Biochemist: The target is an HTH-like domain-containing protein from Phocaeicola vulgatus: MNIDELAQKLEKMFNSGENKNAMTQLFMIIYYDEITRLCQKEFYSINSFCRTLQEKAHLSGKTYYIELRKGYKLAKYVKVRTEYINHW

The starting nanobody, numbered sequentially along its chain, is: QVQLQESGGGLVQAGGSLRLSCAASGNTFSILYTGWYRQAPGKEREFVAGISSGGYTKYADSVKGRFTISRDNAKNTVYLQMNSLKPEDTAVYYCAVVTIDNRADGDEGEYWGQGTQVTVSS

Modelled complex:
């Protein structure tokens, strides 16, 4: 999955009608492994990846990259309930 | 924390070779990628080559075919083999690592070596 495809997934979750901060963090948790692999392949830092993702997903605030980083950081401590892994 | 020790710089004639080393210690499991950068006097620092923990490599166009980046995981060391050196390659060479640890203050985990001088005489 490339960054544009990930941005489409993020935009869908962000605009789902659920809490935007929660969905932004949850996205990073769900796609943690894919994001890590893509950063390794394309030489993104996590911060530069999150900033690019915020822009490509057309998120309505300029600080949502912070929520993306929080979700990425949290991902090593949590698992997503099975029914929400492919929900969006 | 990651600590970096650079070595291998020096003076060499054009057409010669050098091998730079960047030895990492500390929390090396968090390293996402290691990069080599260089800065010549009066110029901005520029990317030279990078290697990710997944084994992907990347090179600046100016060094493709002449420089090779590699990694020895047992020694936590990244090497830059520089062949066919030119006077234009003269610079201070820095290694840097980017880590996965995304700190709450907005800074990425980015750690730099002290730099090693490479001088290529004509």
């Amino acid at each position: 999955m490339n960054i544009d495809e990930l941005a489409q997934k993020l935009e869908k979750m962000f605009n789902s009608g659920e809490n935007k901060n929660a969905m932004t963090q949850l996205f990073m948790i769900i796609y943690y492994d894919e994001i890590t692999r893509l950063c390794q392949k394309e030489f993104y830092s996590i911060n530069s990846f999150c900033r690019t993702l915020q822009e490509k997903a057309h998120l309505s605030g300029k600080t949502y990259y912070i929520e993306l980083r929080k979700g990425y950081k949290l991902a090593k401590y949590v698992k997503v309930r099975t029914e929400y892994i492919n929900h969006w | 924390q990651v600590q970096l020790q650079e070595s291998g710089g020096g003076l060499v004639q054009a057409g010669g070779s050098l091998r730079l080393s960047c030895a990492a210690s500390g929390n090396t499991f968090s390293i996402l990628y290691t990069g080599w950068y260089r800065q010549a006097p009066g110029k901005e620092r520029e990317f030279v080559a990078g290697i990710s923990s997944g084994g992907y490599t990347k090179y600046a166009d100016s060094v493709k075919g002449r420089f090779t980046i590699s990694r020895d995981n047992a020694k936590n060391t990244v090497y830059l083999q520089m062949n066919s050196l030119k006077p234009e390659d003269t610079a201070v060479y820095y290694c840097a690592v980017v880590t996965i640890d995304n700190r709450a203050d907005g800074d990425e985990g980015e750690y730099w070596g002290q730099g090693t001088q490479v001088t290529v005489s004509s």

How does it sit?

Structural biologist: All structures and binding outcomes here are computed, not measured. The nanobody covers the target's F43, Y44, S45 loop and the flanking helices. CDR1 and CDR2 gather around target Q40 and F43, while CDR3 reaches S45, N47 and R69.

Biochemist: The first round is Y33V+T57V. Binder Y33, in CDR1, rests on target F43 and Y44, and T57, in CDR2, grazes F43. What do you predict for engagement?

Structural biologist: Probably much weaker, with no reliable pose. Valine may leave a gap where the ring meets the target's aromatics, though T57V could contribute.

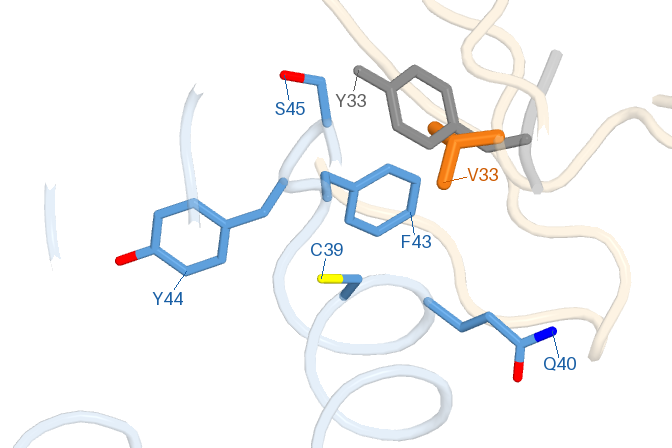
Y33V near target F43 and Y44, with the old side chain gray, the new one orange and target residues blue. Only one of the repeated predictions is pictured each time, with dashes for its possible hydrogen bonds; the text counts only contacts that most of the models share.

Biochemist: How would Y33T+S52A change engagement? Besides Y33, it alters CDR2's S52, which lies against target Q40 and F43 and hydrogen-bonds to the Q40 backbone.

Structural biologist: It weakens predicted engagement, and the pose is uncertain. Removing a ring and a hydrogen-bonding hydroxyl together, with nothing to compensate, may be too much.

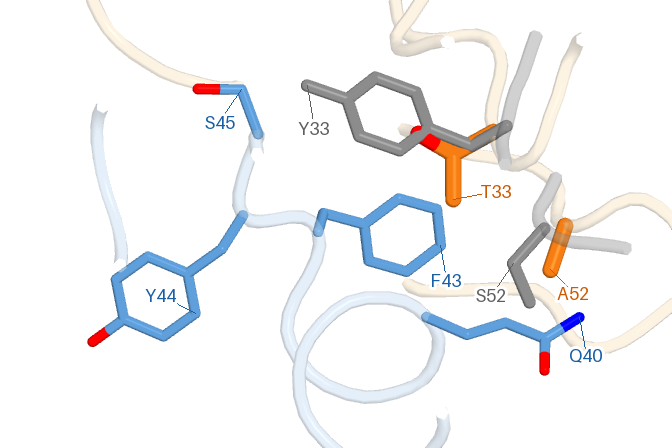
Y33T+S52A beside target Q40, F43 and Y44.

Biochemist: Is S52A+I100A an improvement or a regression? It again changes the serine bonded to target Q40, plus CDR3's I100, which brushes target I46 and Y72.

Structural biologist: A predicted regression, without a dependable pose. This starting arrangement may rely on the serine's hydrogen bond, but neither mutation is tested alone.

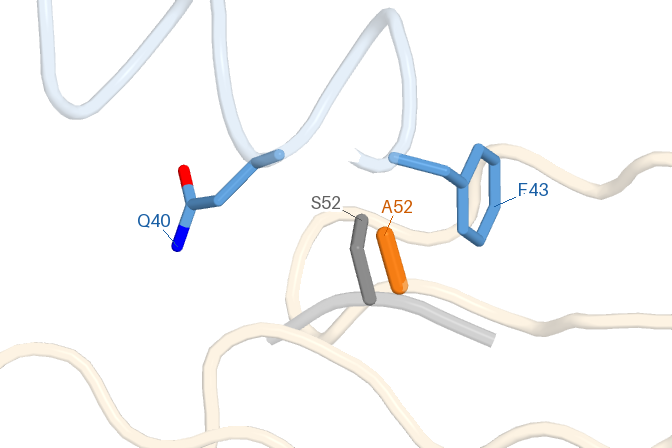
S52A beside target Q40 and F43.

Biochemist: Does S52L+G54N weaken binding? In CDR2, S52 bonds to target Q40 and G54 just reaches it.

Structural biologist: Yes, heavily, in the prediction, and no clear pose emerges. Both side chains grow, so they could crowd a loop lying close to the target.

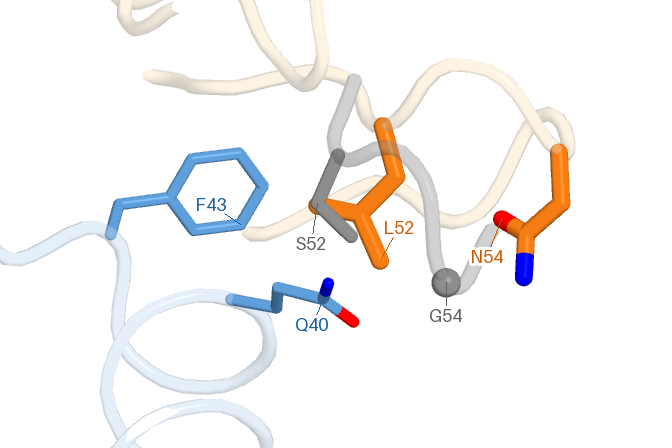
S52L+G54N next to target Q40 and F43.

Biochemist: Does I51V+S52W+R103K cost us anything? Alongside S52, CDR2's I51 skims target F43, and CDR3's R103 skims target K73.

Structural biologist: Yes, much of the predicted binding is lost, along with any trustworthy pose. Two mutations are conservative, so I suspect the tryptophan lacks room between target Q40 and F43.

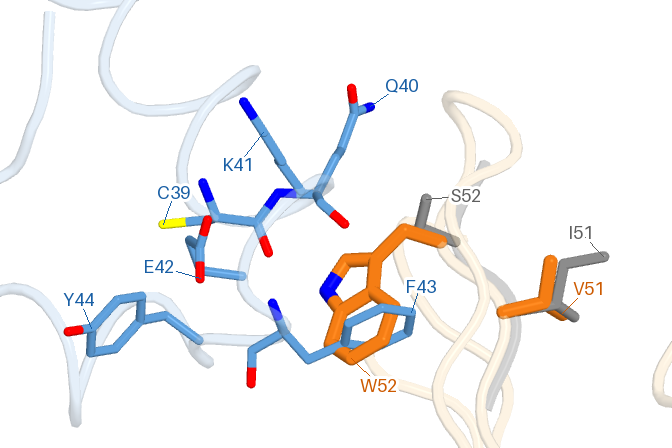
I51V+S52W laid onto the earlier design's pose, near target Q40 through Y44.

Biochemist: Does L32I+Y33G+E108R retain, exceed or fall short of the working design's binding? CDR1's L32 sits against target C39 and Q40, Y33 covers F43 and Y44, and CDR3's E108 hydrogen-bonds to S45 and the N47 backbone.

Structural biologist: It is predicted to fall far short, with no settled pose. Three contacts change at once. Glycine offers no side chain for packing, and arginine cannot accept hydrogen bonds as glutamate does.

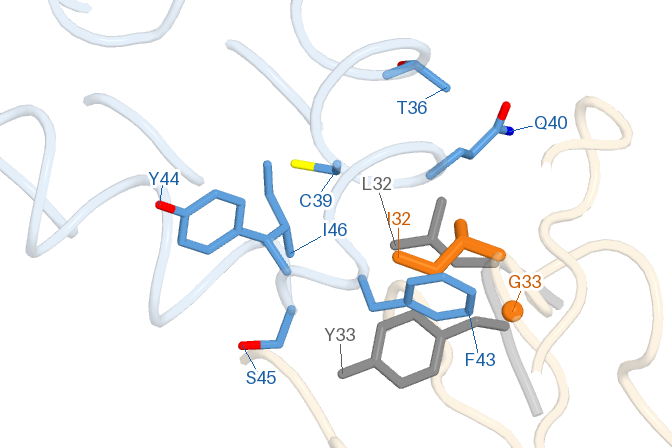
L32I+Y33G facing target C39, Q40, F43 and Y44.

Biochemist: What should L32Y+T57S do? The leucine contacts target C39 and Q40, and the threonine is marginal to F43.

Structural biologist: Probably weaken engagement sharply. The placement is unresolved, but a rigid tyrosine ring may fit poorly where leucine nestles against the helix.

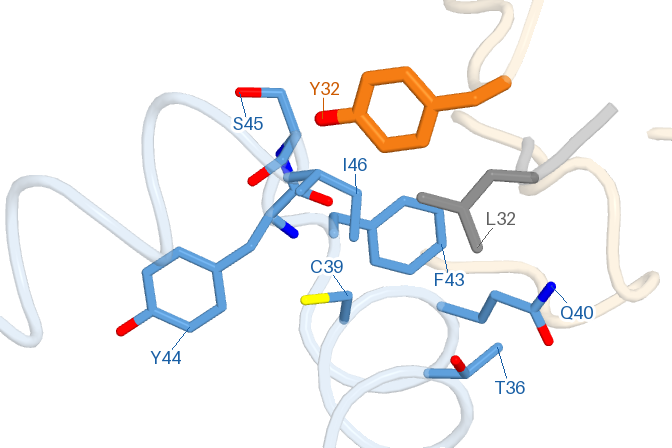
L32Y near target C39, Q40 and I46.

Biochemist: How would G54T+A104E change things? G54 grazes target Q40, and CDR3's A104 grazes target K73.

Structural biologist: Predicted engagement is about unchanged, and the working design stays. T54 still only grazes Q40, and E104 finds no steady partner. Binder L32 gains target I46, while binder G106 loses its backbone hydrogen bond to target R69, so the shifts may cancel.

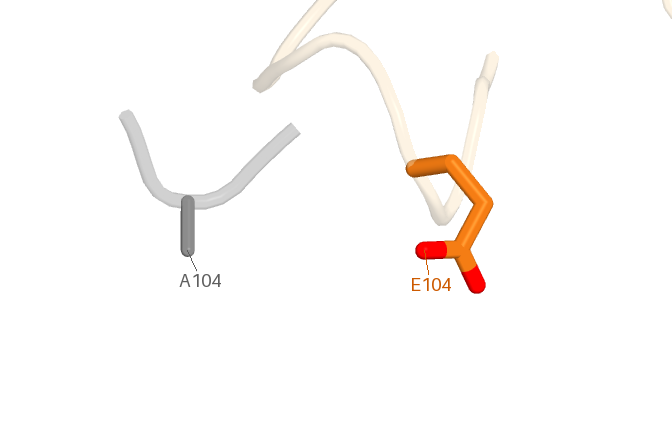
A104E with the old binder laid onto the new pose, and no target residue close enough to be drawn.

Biochemist: Is L32F+I51T+I100M an improvement or a regression? L32 leans on target C39 and Q40, I51 skims F43, and I100 skims I46 and Y72.

Structural biologist: A regression in the prediction, with an uncertain pose. Both variants with a ring at 32 fare poorly, which suggests a shape mismatch, although both carry other mutations.

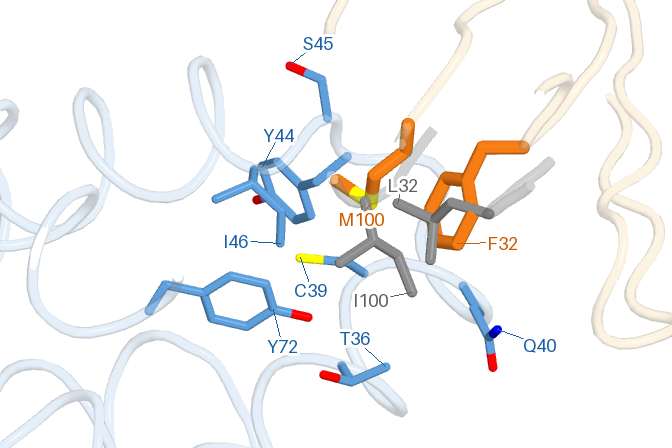
L32F+I100M near target C39, Q40, I46 and Y72.

Biochemist: Does G50D+G106Y+E108D weaken binding? CDR2's G50 lies at the edge of target F43. In CDR3, G106's backbone bonds to target R69, and E108 bonds to S45 and N47.

Structural biologist: Yes, greatly, as modelled, leaving no reliable pose. Aspartate at 50 could bury a charge beside the phenylalanine, tyrosine could restrict the loop, and the shorter acid at 108 might not reach its partners.

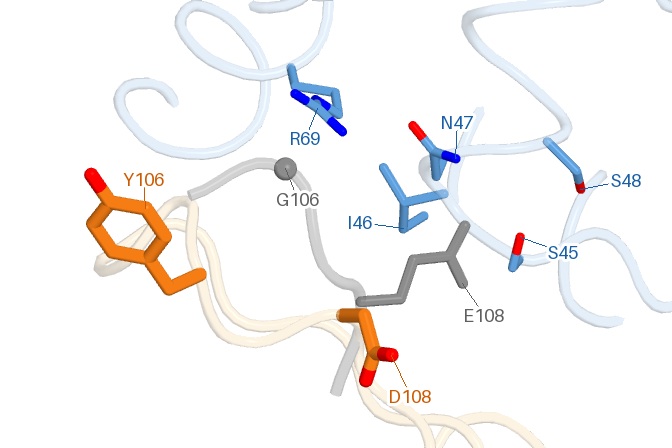
G106Y+E108D laid onto the earlier design's pose, near target S45, N47 and R69.

Biochemist: Does Y56S+I100Y cost anything? CDR2's Y56 spreads over target Q40, K41 and F43, while I100 brushes I46 and Y72.

Structural biologist: Yes, a large predicted loss, and the pose is undetermined. Serine cannot supply the broad surface of Y56, though the added ring at 100 may also interfere.

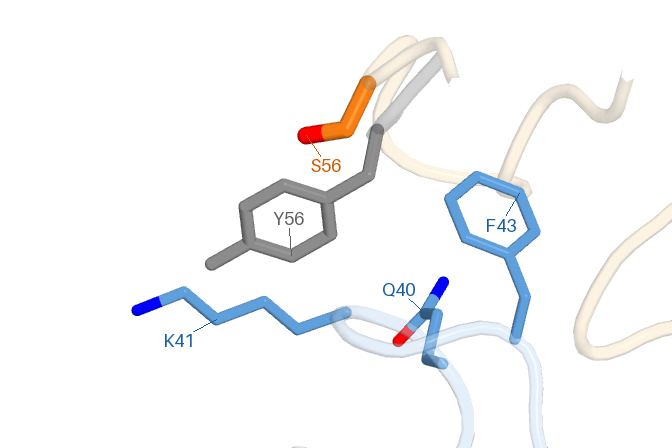
Y56S beside target Q40, K41 and F43.

Biochemist: Does S53R+A104D retain, exceed or fall short of the working design? CDR2's S53 hydrogen-bonds to target Q40, and A104 just reaches K73.

Structural biologist: Its computed binding falls short, with no clear pose. An acid at 104 is tolerated in the earlier variant, so I suspect arginine is too long to reproduce the serine's bond.

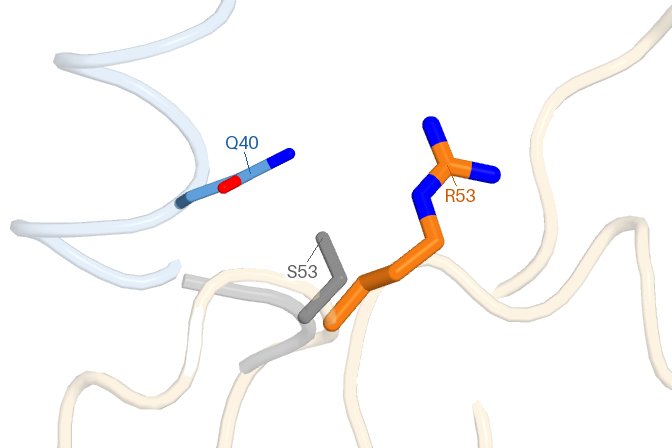
S53R next to target Q40.

Biochemist: What do you expect from S52T+T57I+N102D? S52 bonds to the target Q40 backbone, T57 grazes F43, and CDR3's N102 grazes K73.

Structural biologist: Probably weaker engagement. T52 keeps the bond and lies against target K41, E42 and F43, while I57 and D102 make no steady contact. Binder L32 gains target I46, and binder G54 forms a backbone-to-backbone bond with Q40, but S53 loses its bond to Q40. That loss might outweigh the gains.

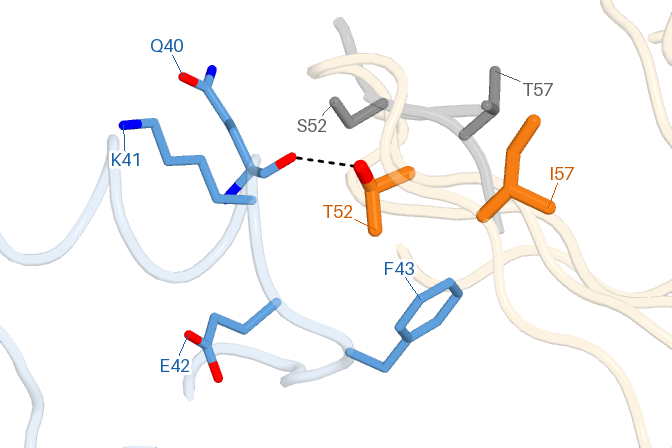
S52T+T57I near target Q40, K41, E42 and F43.

Biochemist: How would Y33P+Y56S change engagement? Both tyrosines touch target F43, with Y33 also on Y44, and Y56 on Q40 and K41.

Structural biologist: It is predicted to weaken it severely, and no pose is dependable. Target F43 would lose two aromatic partners, and proline may distort CDR1.

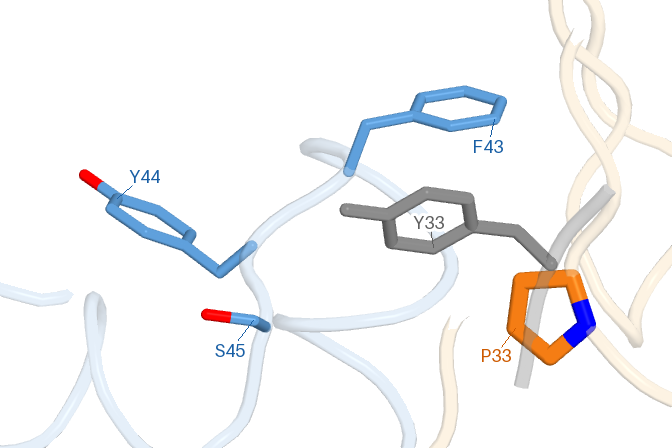
Y33P laid onto the earlier design's pose, beside target F43, Y44 and S45.

Biochemist: Is Y33T+V98F an improvement or a regression? Y33 rests on target F43 and Y44, and CDR3's V98 on S45.

Structural biologist: A predicted improvement, and it becomes the working design. T33 meets target Q40 and F43, while F98 covers Y44 and S45. Binder framework residue F47 now contacts target F43, and salt bridges join binder K58 to target E42 and binder D101 to target K76. The hydrogen bonds from S52 and G106 disappear.

Y33T also appears in a weaker variant, so context matters. Plausibly, the ring at 98 takes over Y44 while the smaller residue at 33 lets the nanobody reseat around F43.

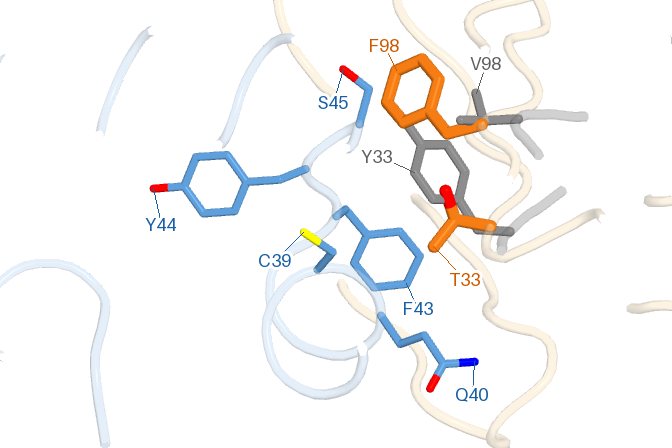
Y33T+V98F against target Q40, F43, Y44 and S45.

Biochemist: On that design, does S52Y+D107W weaken binding? S52 still lies against target Q40 and F43, and CDR3's D107 bonds to R69 through its backbone.

Structural biologist: Yes, drastically, in the prediction, with no settled pose. Tyrosine joins leucine and tryptophan among bulky residues at 52 in much weaker variants, suggesting limited room. The tryptophan at 107 may also disturb CDR3.

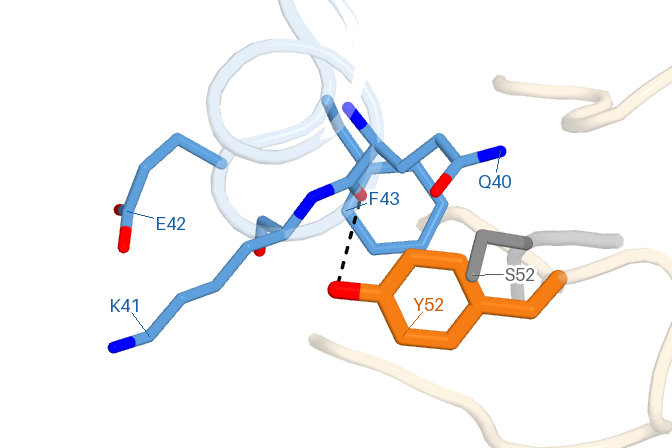
S52Y beside target Q40, K41, E42 and F43.

Biochemist: Does T57D+F98Y+D101R cost us anything? T57 skims target F43, F98 covers Y44 and S45, and CDR3's D101 pairs with K76.

Structural biologist: Yes, predicted binding drops steeply, and the placement is unreliable. Arginine would put a positive charge near that lysine, and a hydroxyl at 98 might not fit. Their effects cannot be separated from that of T57D.

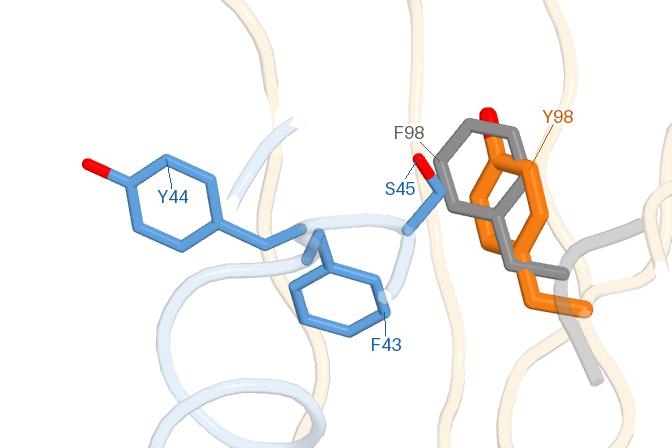
F98Y near target F43, Y44 and S45.

Biochemist: Does S52A+N102L retain, exceed or fall short of the working design? S52 contacts target Q40 and F43, and N102 now rests on K73.

Structural biologist: It exceeds it in predicted binding, so both mutations carry forward. A52 only brushes Q40 and F43, while L102 lies against I46 and K73. Binder Y56 loses target Q40, and the D101 salt bridge goes.

Leucine suits an isoleucine and the nonpolar stem of a lysine, which may explain the gain. S52A is perhaps affordable now because the serine's hydrogen bond is already gone.

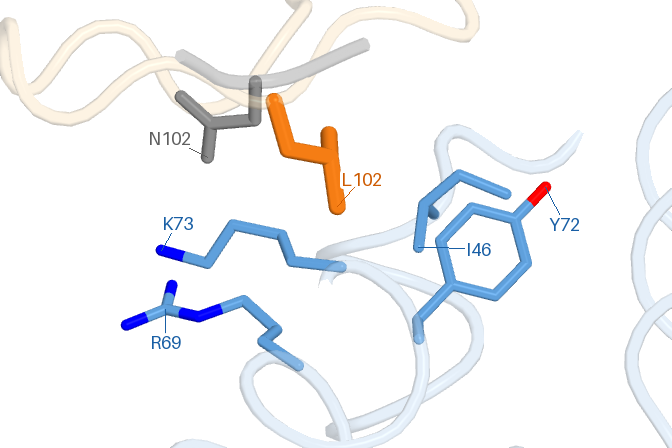
N102L among target I46, R69, Y72 and K73.

Biochemist: What do you predict for F29S+I100A+R103G? I100 now sits against target Y72, while CDR1's F29 and CDR3's R103 have no steady contact.

Structural biologist: Probably stronger engagement, and all three are kept. A100 only grazes Y72, but the G103 backbone hydrogen-bonds to target K73, and binder E110 gains a bond to target N47. Trimming CDR3 may let its backbone approach the helix, while removing a positive charge near K73. S29 makes no steady contact, so the contacts reveal no role for it.

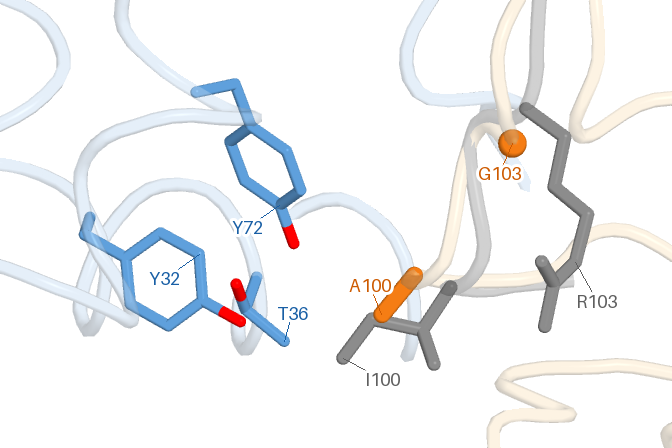
I100A+R103G near target Y32, T36 and Y72.

Biochemist: Which design is best overall?

Structural biologist: That last one, carrying F29S+Y33T+S52A+V98F+I100A+N102L+R103G. It has a confidently modelled interface and is predicted to bind far better than the start. Its sequence is: QVQLQESGGGLVQAGGSLRLSCAASGNTSSILTTGWYRQAPGKEREFVAGIASGGYTKYADSVKGRFTISRDNAKNTVYLQMNSLKPEDTAVYYCAVFTADLGADGDEGEYWGQGTQVTVSS

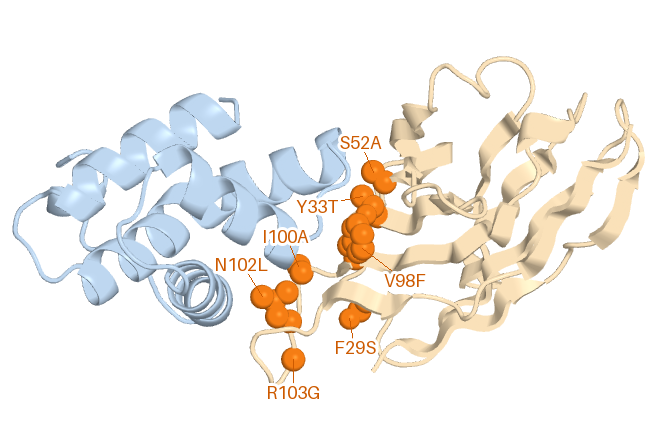
The whole final complex, with the target pale blue, the binder pale orange and side chains that differ from the start as orange spheres.

Biochemist: So what does this target want from a binder?

Structural biologist: The predictions favor surrounding target F43 with binder T33, the rings of F47 and Y56, and K58, which also pairs with target E42. They favor a small residue at 33 partnered with phenylalanine at 98, which covers target Y44 and S45.

Two binder leucines supply nonpolar packing: L32 against target T36, Q40 and I46, and L102 against target I46, R69, Y72 and K73. Hydrogen bonds complete the interface, from binder S53 to target Q40, from the G103 backbone to K73, and from E110 to S45 and N47. Small residues at 52, 100 and 103 appear to suit this arrangement.

The predictions argue against bulk at 52, rings at 32, arginine at 53, serine in place of Y56, and shrinking Y33 without a compensating ring. Those warnings are inferences from combined mutations, and context matters: Y33T, S52A and I100A each appear in weaker variants, yet all belong to the best predicted design.